User: A tryptophan sits on a helix in this target's binding site. What is the target, and which binder do we start from?

Advisor: The target is a putative gamma-glutamylcyclotransferase from Maribellus, and the binder is a helical minibinder of 71 residues. All structures and binding effects here are computed predictions, with no experimental measurements behind them.

Target sequence: MQQVFVYGSLLFSEVVYALTGTSFPTQEGILHNFRRFAVCGADYPAVFPRTGSKVKGKLLQNVDSRSLEILKFYEGDEYECISATIHVKNKRTEALVFVWKGDAKLLNGNWDEKQFRETSLETYIQKIVPETRLAFEAWQARAFNPR

Starting binder: MDRFLRRARRIFRRYRYIAFLIDAFARTGIERFRRAAFILVRRYFFRGRFRPRLSGEERRFVERFLRFLER

Predicted starting complex, target first:
């Protein structure tokens, strides 16, 4: 079981449930020395190291290995999954975080969570996430090619 | 067909999920690999503007490749 710190589309429980089939317990948390950026040309954000900055987000708790594999596939090759310290109230805990590893020049400005909820979330639930699940199942099958 | 797939693999070389699914489809002909590759290519190249940055010729190739995968 793992904890995963989320700060973008995965803040929305509808997205997490549509991806994983699971509702995880959550807590609010803070990731220090990172900043959340808008990604140029995208409706999703990314975090990248920035001394002195912080990112408010959620810890997904009790994330099983299959759900984590789905989340890694969903984030794809633009993000690296790393372990980082998350502050929860007055305690520290460790969690996995998806950190940007794409072209840093695409990171600019602030991501607008409210705008994402209003203009993008429905498309994620109805199309992007279901299509991602279909692709994930095919990805799993490539390792278990029967015959 | 080999030249078409070879160019696709060159363009997608840094996208391990896409590259594996294209290879799996090329080796097996299994439909679910084609469909999964279509989903990911569309996601990475047309949902997020200009990722990766492509020449005009490369972009036209990816558009042709998407139509090929869509079938």
């Amino acid at each position: 079981m793992q904890q995963v710190f989320v700060y973008g589309s995965l803040l929305f429980s509808e997205v997490v449930y549509a991806l994983t089939g699971t509702s995880f317990p959550t807590q609010e948390g803070i990731l220090h020395n990172f900043r959340r950026f808008a990604v140029c040309g995208a409706d999703y954000p990314a975090v990248f190291p920035r001394t002195g900055s912080k990112v408010k987000g959620k810890l997904l708790q009790n994330v099983d290995s299959r759900s984590l594999e789905i989340l890694k596939f969903y984030e794809g090759d633009e993000y690296e999954c790393i372990s980082a310290t998350i502050h929860v109230k007055n305690k520290r805990t460790e969690a996995l975080v998806f950190v940007w590893k794409g072209d840093a020049k695409l990171l600019n400005g602030n991501w607008d969570e409210k705008q994402f909820r209003e203009t993008s979330l429905e498309t994620y639930i109805q199309k992007i996430v279901p299509e991602t699940r279909l692709a994930f199942e095919a990805w799993q099958a490539r390792a278990f090619n029967p015959r | 067909m080999d030249r078409f797939l070879r160019r696709a693999r060159r363009i997608f070389r840094r996208y391990r999920y896409i590259a594996f699914l294209i290879d799996a489809f090329a080796r097996t002909g299994i439909e679910r690999f084609r469909r999964a590759a279509f989903i990911l290519v569309r996601r990475y190249f047309f949902r997020g503007r200009f990722r990766p940055r492509l020449s005009g010729e490369e972009r036209r190739f990816v558009e042709r490749f998407l139509r090929f995968l869509e079938r």

That tryptophan is W139, and the site around it spans both helices and loops. Each step mutates the binder and is compared with the reference, the best design up to that point.

User: What does R43Q/P52E do as a first step?

Advisor: Binder R43, in helix 3, hydrogen bonds to the backbone of target Y74, while P52, in helix 4, has no lasting contact. The predicted effect is positive, and this design becomes the reference. Q43 hydrogen bonds to target E131, T132 and the I128 backbone, and E52 grazes C40. Glutamine's amide can both donate and accept hydrogen bonds, which may suit this polar spot, but neither mutation can be credited alone.

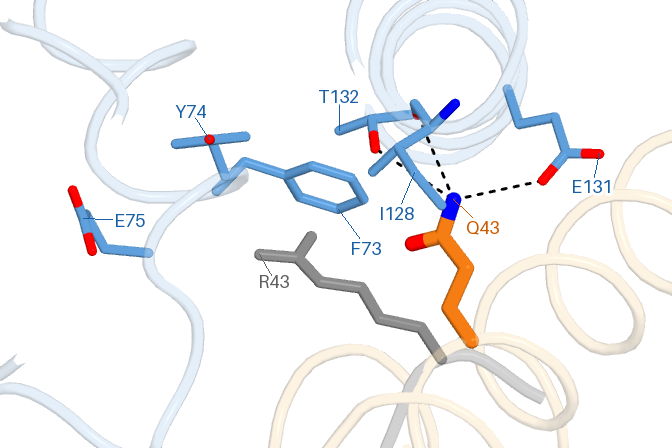
R43Q is shown near target Y74, I128, E131 and T132, with the old side chain gray, the new one orange and target residues blue. Dashes in these pictures mark polar contacts in a single prediction; the description keeps to bonds found in a majority of the models.

User: What about Y17W?

Advisor: Y17, in binder helix 2, rests against target F73, G76 and W139. The predicted effect is strongly negative, and the variant has no reliable binding pose. Tryptophan keeps the aromatic character, so its larger rings may simply not fit the space.

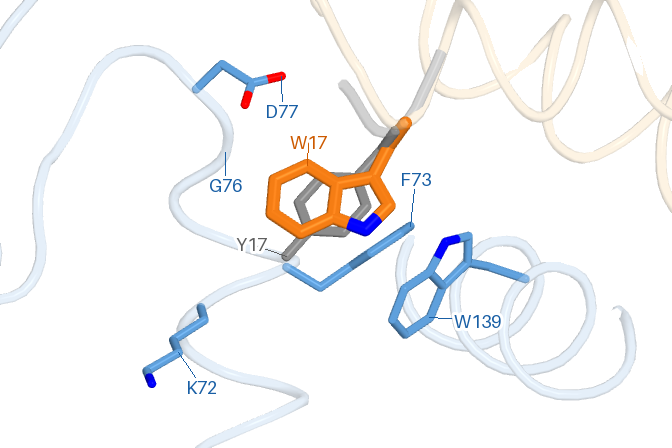
Y17W is shown with target F73, G76 and W139.

User: And E52Q?

Advisor: Binder E52 only brushes target C40. The predicted effect is neutral, so E52 stays. Q52 lies against target C40 and L106, yet the added contact brings no clear gain, and the charge here seems to matter little.

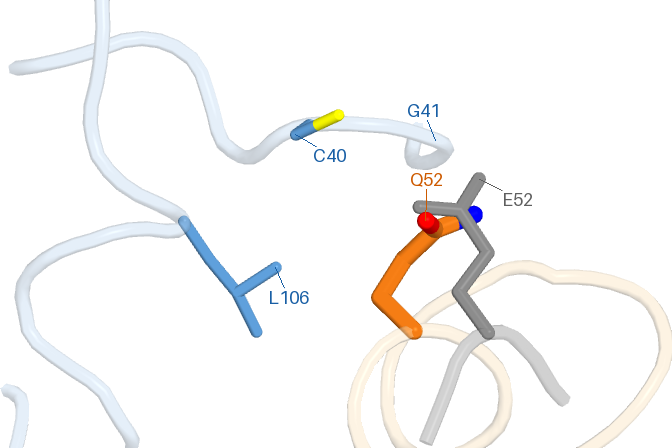
E52Q is shown with target C40, G41 and L106.

User: How does A36E fare?

Advisor: A36, in binder helix 3, sits against target A135. The mutation has a large negative predicted effect, leaving no dependable pose. Two facing alanines let helices approach closely, and a glutamate probably has neither room nor a partner for its charge there.

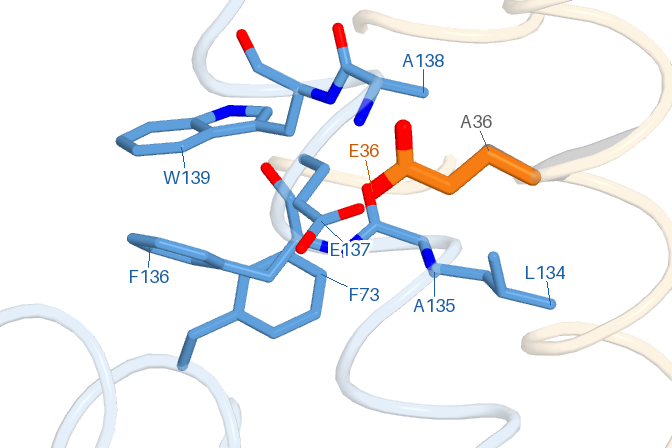
A36E is laid onto the reference pose beside target L134, A135, A138 and W139.

User: What happens with I39K/L40F?

Advisor: Both are in binder helix 3, where I39 touches target E131, L134 and A135, and L40 touches F73 and A135. The predicted effect is sharply negative, with the binder's placement becoming uncertain. Lysine brings charge to a largely nonpolar contact and phenylalanine adds bulk, so either or both could be responsible.

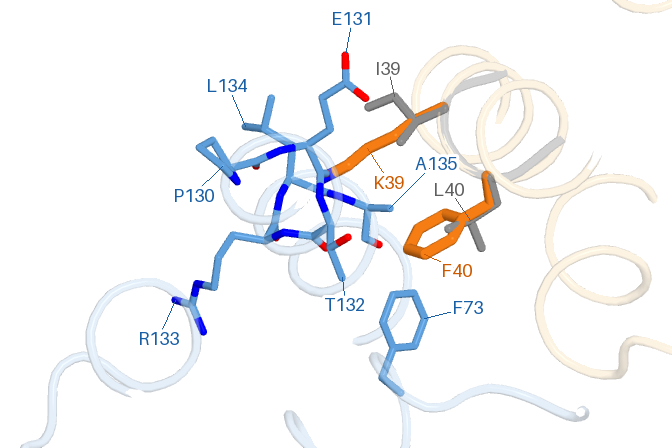
I39K/L40F is laid onto the reference pose near target F73, E131, L134 and A135.

User: What does R49L do?

Advisor: R49, in binder helix 4, leans on target V39 and L106. Here the predicted effect is negative. L49 keeps L106 and now meets E78, while binder R47 loses contact with target I128. A nonpolar side chain may be a poor neighbor for the E78 carboxylate.

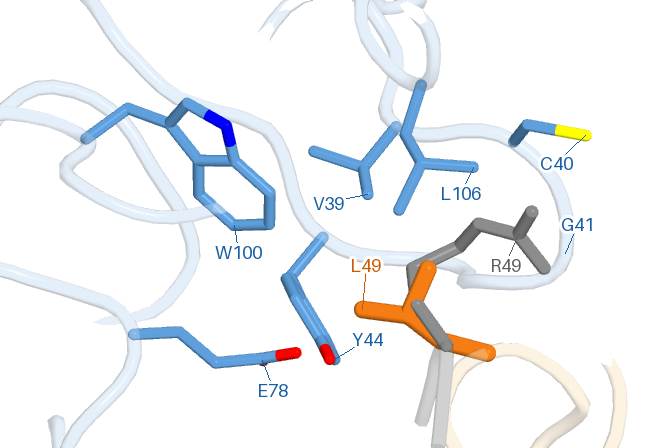
R49L is shown with target V39, E78 and L106.

User: And Y17E?

Advisor: This replaces the binder ring that lies against target F73, G76 and W139. The predicted effect is heavily negative, and no trustworthy pose emerges. Glutamate likely cannot replace the aromatic packing, and it would bring a negative charge close to target D77.

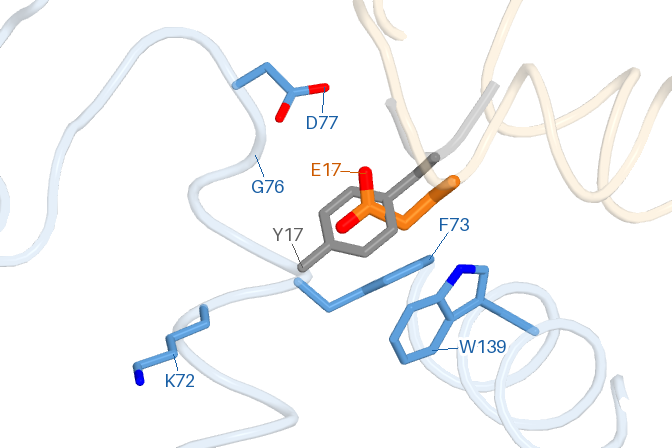
Y17E is shown with target F73, G76, D77 and W139.

User: What about R49S?

Advisor: The reference still has binder R49 against target V39 and L106. The predicted effect is positive, and S49 is carried forward. Serine hydrogen bonds to target E78, although binder R47 gives up a salt bridge with D43 and its contact with I128. Both serine and leucine reach E78, but only serine offers it a hydroxyl, which plausibly explains their opposite outcomes.

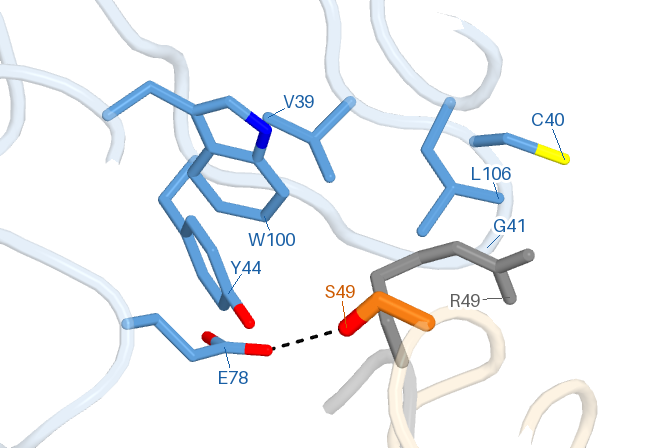
R49S is shown with target V39, E78 and L106.

User: How about R32Y/F33I?

Advisor: In binder helix 3, R32 contacts target A138 and F33 contacts R142. Together the mutations have a negative predicted effect. Y32 still lies on A138, but I33 makes no persistent target contact. The lost contact is a possible cause, though this pair alone cannot establish it.

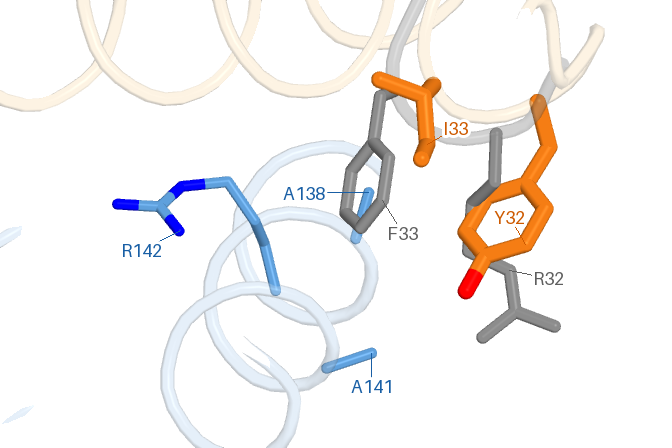
R32Y/F33I is shown with target A138, A141 and R142.

User: And F33I by itself?

Advisor: Binder F33 lies against target R142, and this time R32 is retained. The predicted effect is strongly negative. I33 again fails to engage the target, probably because it lacks the reach and flat face of the ring. Since the double mutant suffers less, Y32 may partly compensate in that setting.

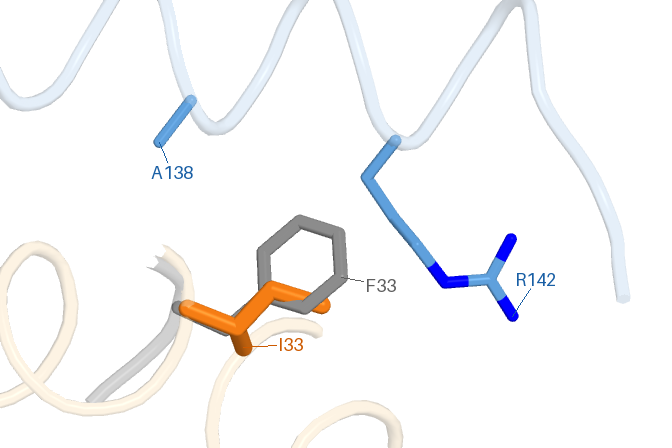
F33I is shown with target A138 and R142.

User: What does Y17L/F20Y give?

Advisor: In binder helix 2, Y17 now touches target K72, F73, G76 and W139, and F20 touches W139 and R142. A large negative effect is predicted, without a credible pose. This fits a need for tyrosine's shape at position 17, but the added hydroxyl at position 20 could also contribute.

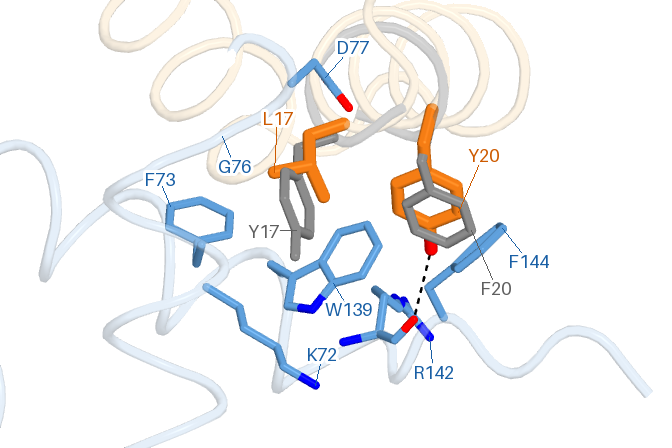
Y17L/F20Y is shown with target K72, F73, G76, W139 and R142.

User: What about L40K?

Advisor: Binder L40 nestles against target F73 and A135. The predicted effect comes out negative. K40 still touches F73 and hydrogen bonds to its backbone, but loses A135. The new bond apparently does not repay the cost of placing a charge in this nonpolar patch.

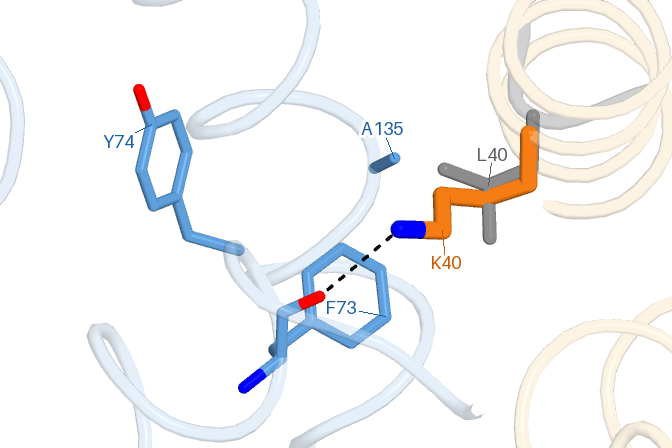
L40K is shown with target F73, Y74 and A135.

User: And F20E?

Advisor: Binder F20 rests on target W139 and R142. The predicted effect is strongly positive, and this variant becomes the reference. E20 hydrogen bonds to W139 and forms a salt bridge with R142. Binder F33 also gains contact with target A141, while binder R16 comes near the like-charged R142. Tryptophan's ring NH and arginine's guanidinium are both hydrogen bond donors, so a carboxylate probably satisfies them in a way phenylalanine cannot.

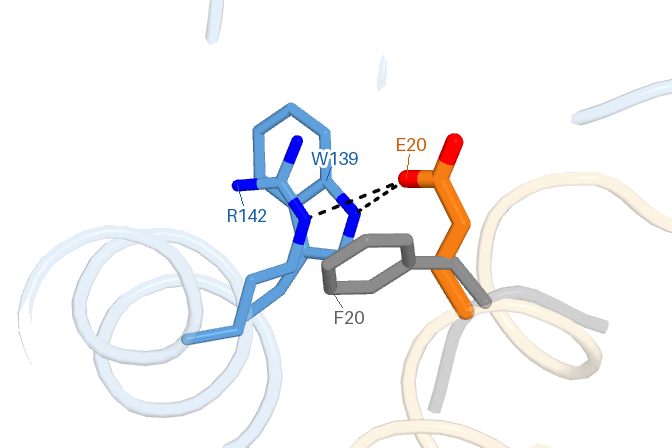
F20E is shown with target W139 and R142.

User: What does Y44R do?

Advisor: The binder's Y44, in helix 3, hydrogen bonds to the backbone of target D77. The predicted effect is essentially nil, so the reference is kept. R44 only skims target F73 through G76. Binder Y17 gains a backbone hydrogen bond to D77, R27 bonds to the P146 backbone, and R47 trades its E78 salt bridge for contact with I128. These gains and losses may cancel.

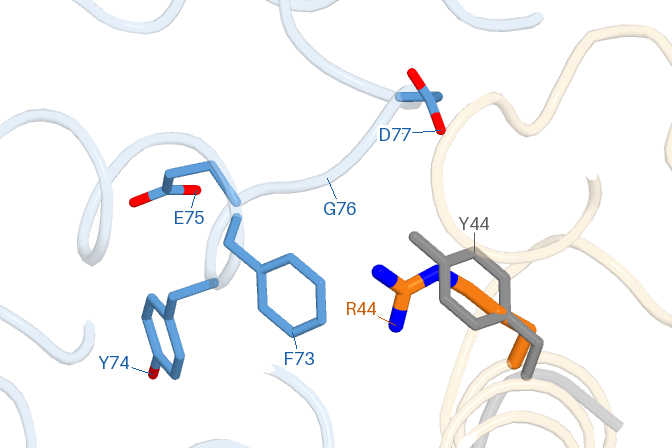
Y44R is shown with target F73, Y74, E75, G76 and D77.

User: And Y44R/R47N together?

Advisor: Binder Y44 bonds to the target D77 backbone, and R47, in a binder loop, forms a salt bridge with target E78. Again the predicted effect is neutral, and neither mutation is adopted. R44 makes only glancing contacts, while N47 hydrogen bonds to target D43 and Y124 and touches the target's own Y44. Binder S49 and E52 add contacts, and I39 loses target A135. This region seems to accept alternative polar arrangements.

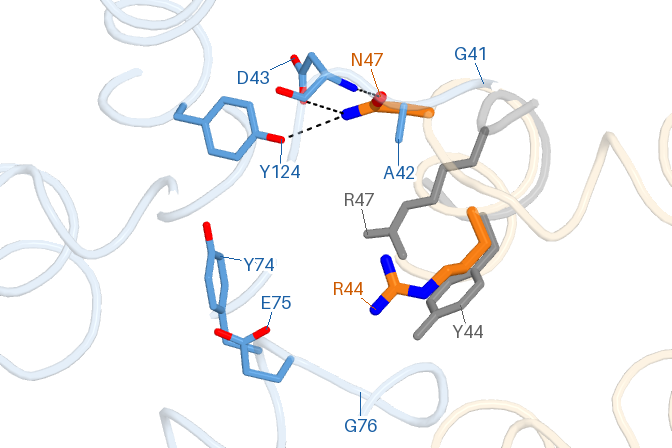
Y44R/R47N is shown with target D43, Y74, E75, G76 and Y124.

User: How does L40S fare?

Advisor: Binder L40 is still seated against target F73 and A135. The mutation's predicted effect is negative. S40 hardly reaches either, and new contacts from binder L21 to target A138 and from R27 to P146 do not make up for it. Taken with lysine, this suggests the position needs nonpolar bulk.

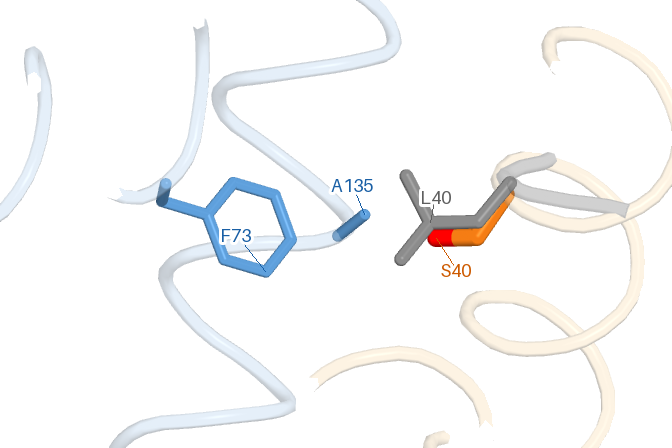
L40S is shown with target F73 and A135.

User: What about F33E/Y44M?

Advisor: Binder F33 now covers target A138, A141, R142 and N145, and binder Y44 bonds to the D77 backbone. For this pair the predicted effect is negative. E33 retains only R142, and M44 has no stable contact. Losing the ring at 33 is the likelier cause, given the F33I result and the tolerance of Y44R, but the two mutations are not separated here.

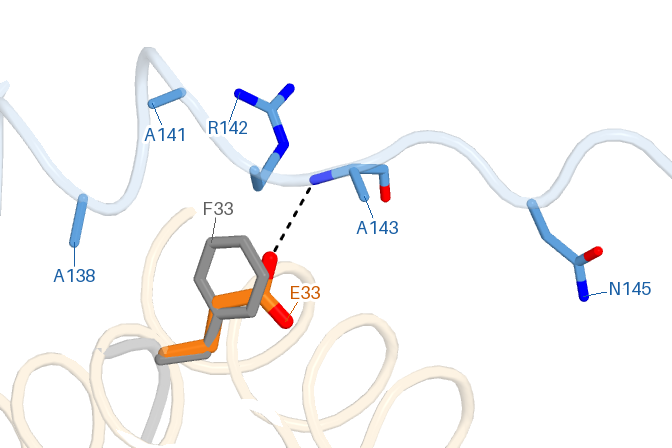
F33E is shown with target A138, A141, R142 and N145.

User: And R47N alone?

Advisor: Binder R47 pairs with target E78. The predicted effect is negligible, so R47 remains. N47 hydrogen bonds to target Y124 and to both the side chain and backbone of D43. Binder Y17, Y44 and S49 also gain contacts, with target D77, E78 and W100 respectively. The new network appears to be worth about as much as the salt bridge.

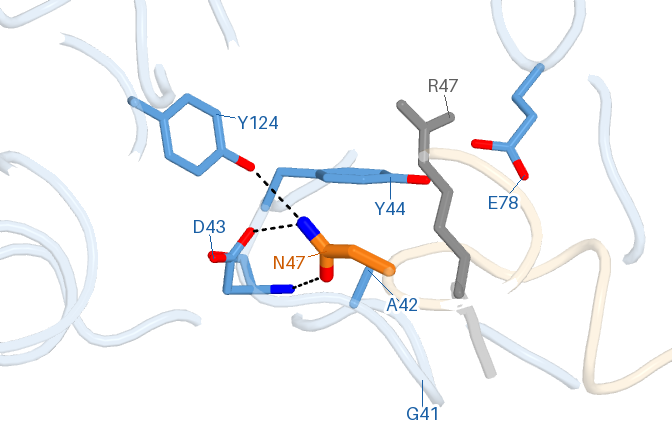
R47N is shown with target D43, E78 and Y124.

User: What does A37V do?

Advisor: A37, in binder helix 3, has no regular contact with the target. The predicted effect is neutral, and the reference stands. V37 stays clear of the target too, although binder L21 picks up contact with A138. A modest increase in size is probably tolerated because the position lies outside the interface.

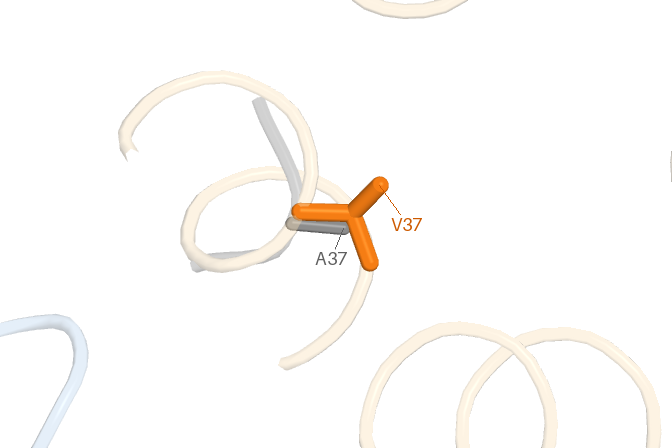
A37V is shown with no target residue close enough to be drawn.

User: Which design is best overall?

Advisor: It is the reference established by F20E, which carries F20E/R43Q/R49S/P52E. Its predicted improvement over the start is large, and its interface is modelled with confidence, though whether it really binds is unknown.

Final binder: MDRFLRRARRIFRRYRYIAELIDAFARTGIERFRRAAFILVRQYFFRGSFRERLSGEERRFVERFLRFLER

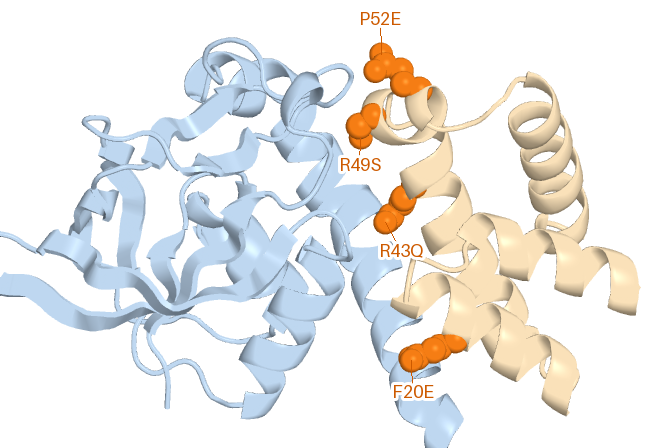
The final complex is shown with the target pale blue, the binder pale orange and the side chains that differ from the start as orange spheres.

User: So what does this target want from a binder?

Advisor: The predictions favor a closely fitted nonpolar core with well-matched polar groups around it. In the core, they favor binder tyrosine at 17 against target F73, G76 and W139, and phenylalanine at 33 across A138, A141, R142 and N145. Binder position 36 suits a small alanine facing target A135, and 40 suits leucine between F73 and A135. Isoleucine at 39 sits alongside, though it is only changed as part of a pair.

Among polar groups, the clearest predicted gain comes from binder glutamate at 20, which engages both target W139 and R142. A small hydroxyl at 49 for target E78 is also favored. Glutamine at 43 bonds to target T132, but its benefit is seen only together with P52E. Binder positions 37, 44, 47 and 52 tolerate the single substitutions tried.

The predictions argue against enlarging the ring at 17 or replacing it with an acid, removing the ring at 33, putting charge at 36 or 40, shrinking 40 to serine, and placing leucine at 49 beside target E78.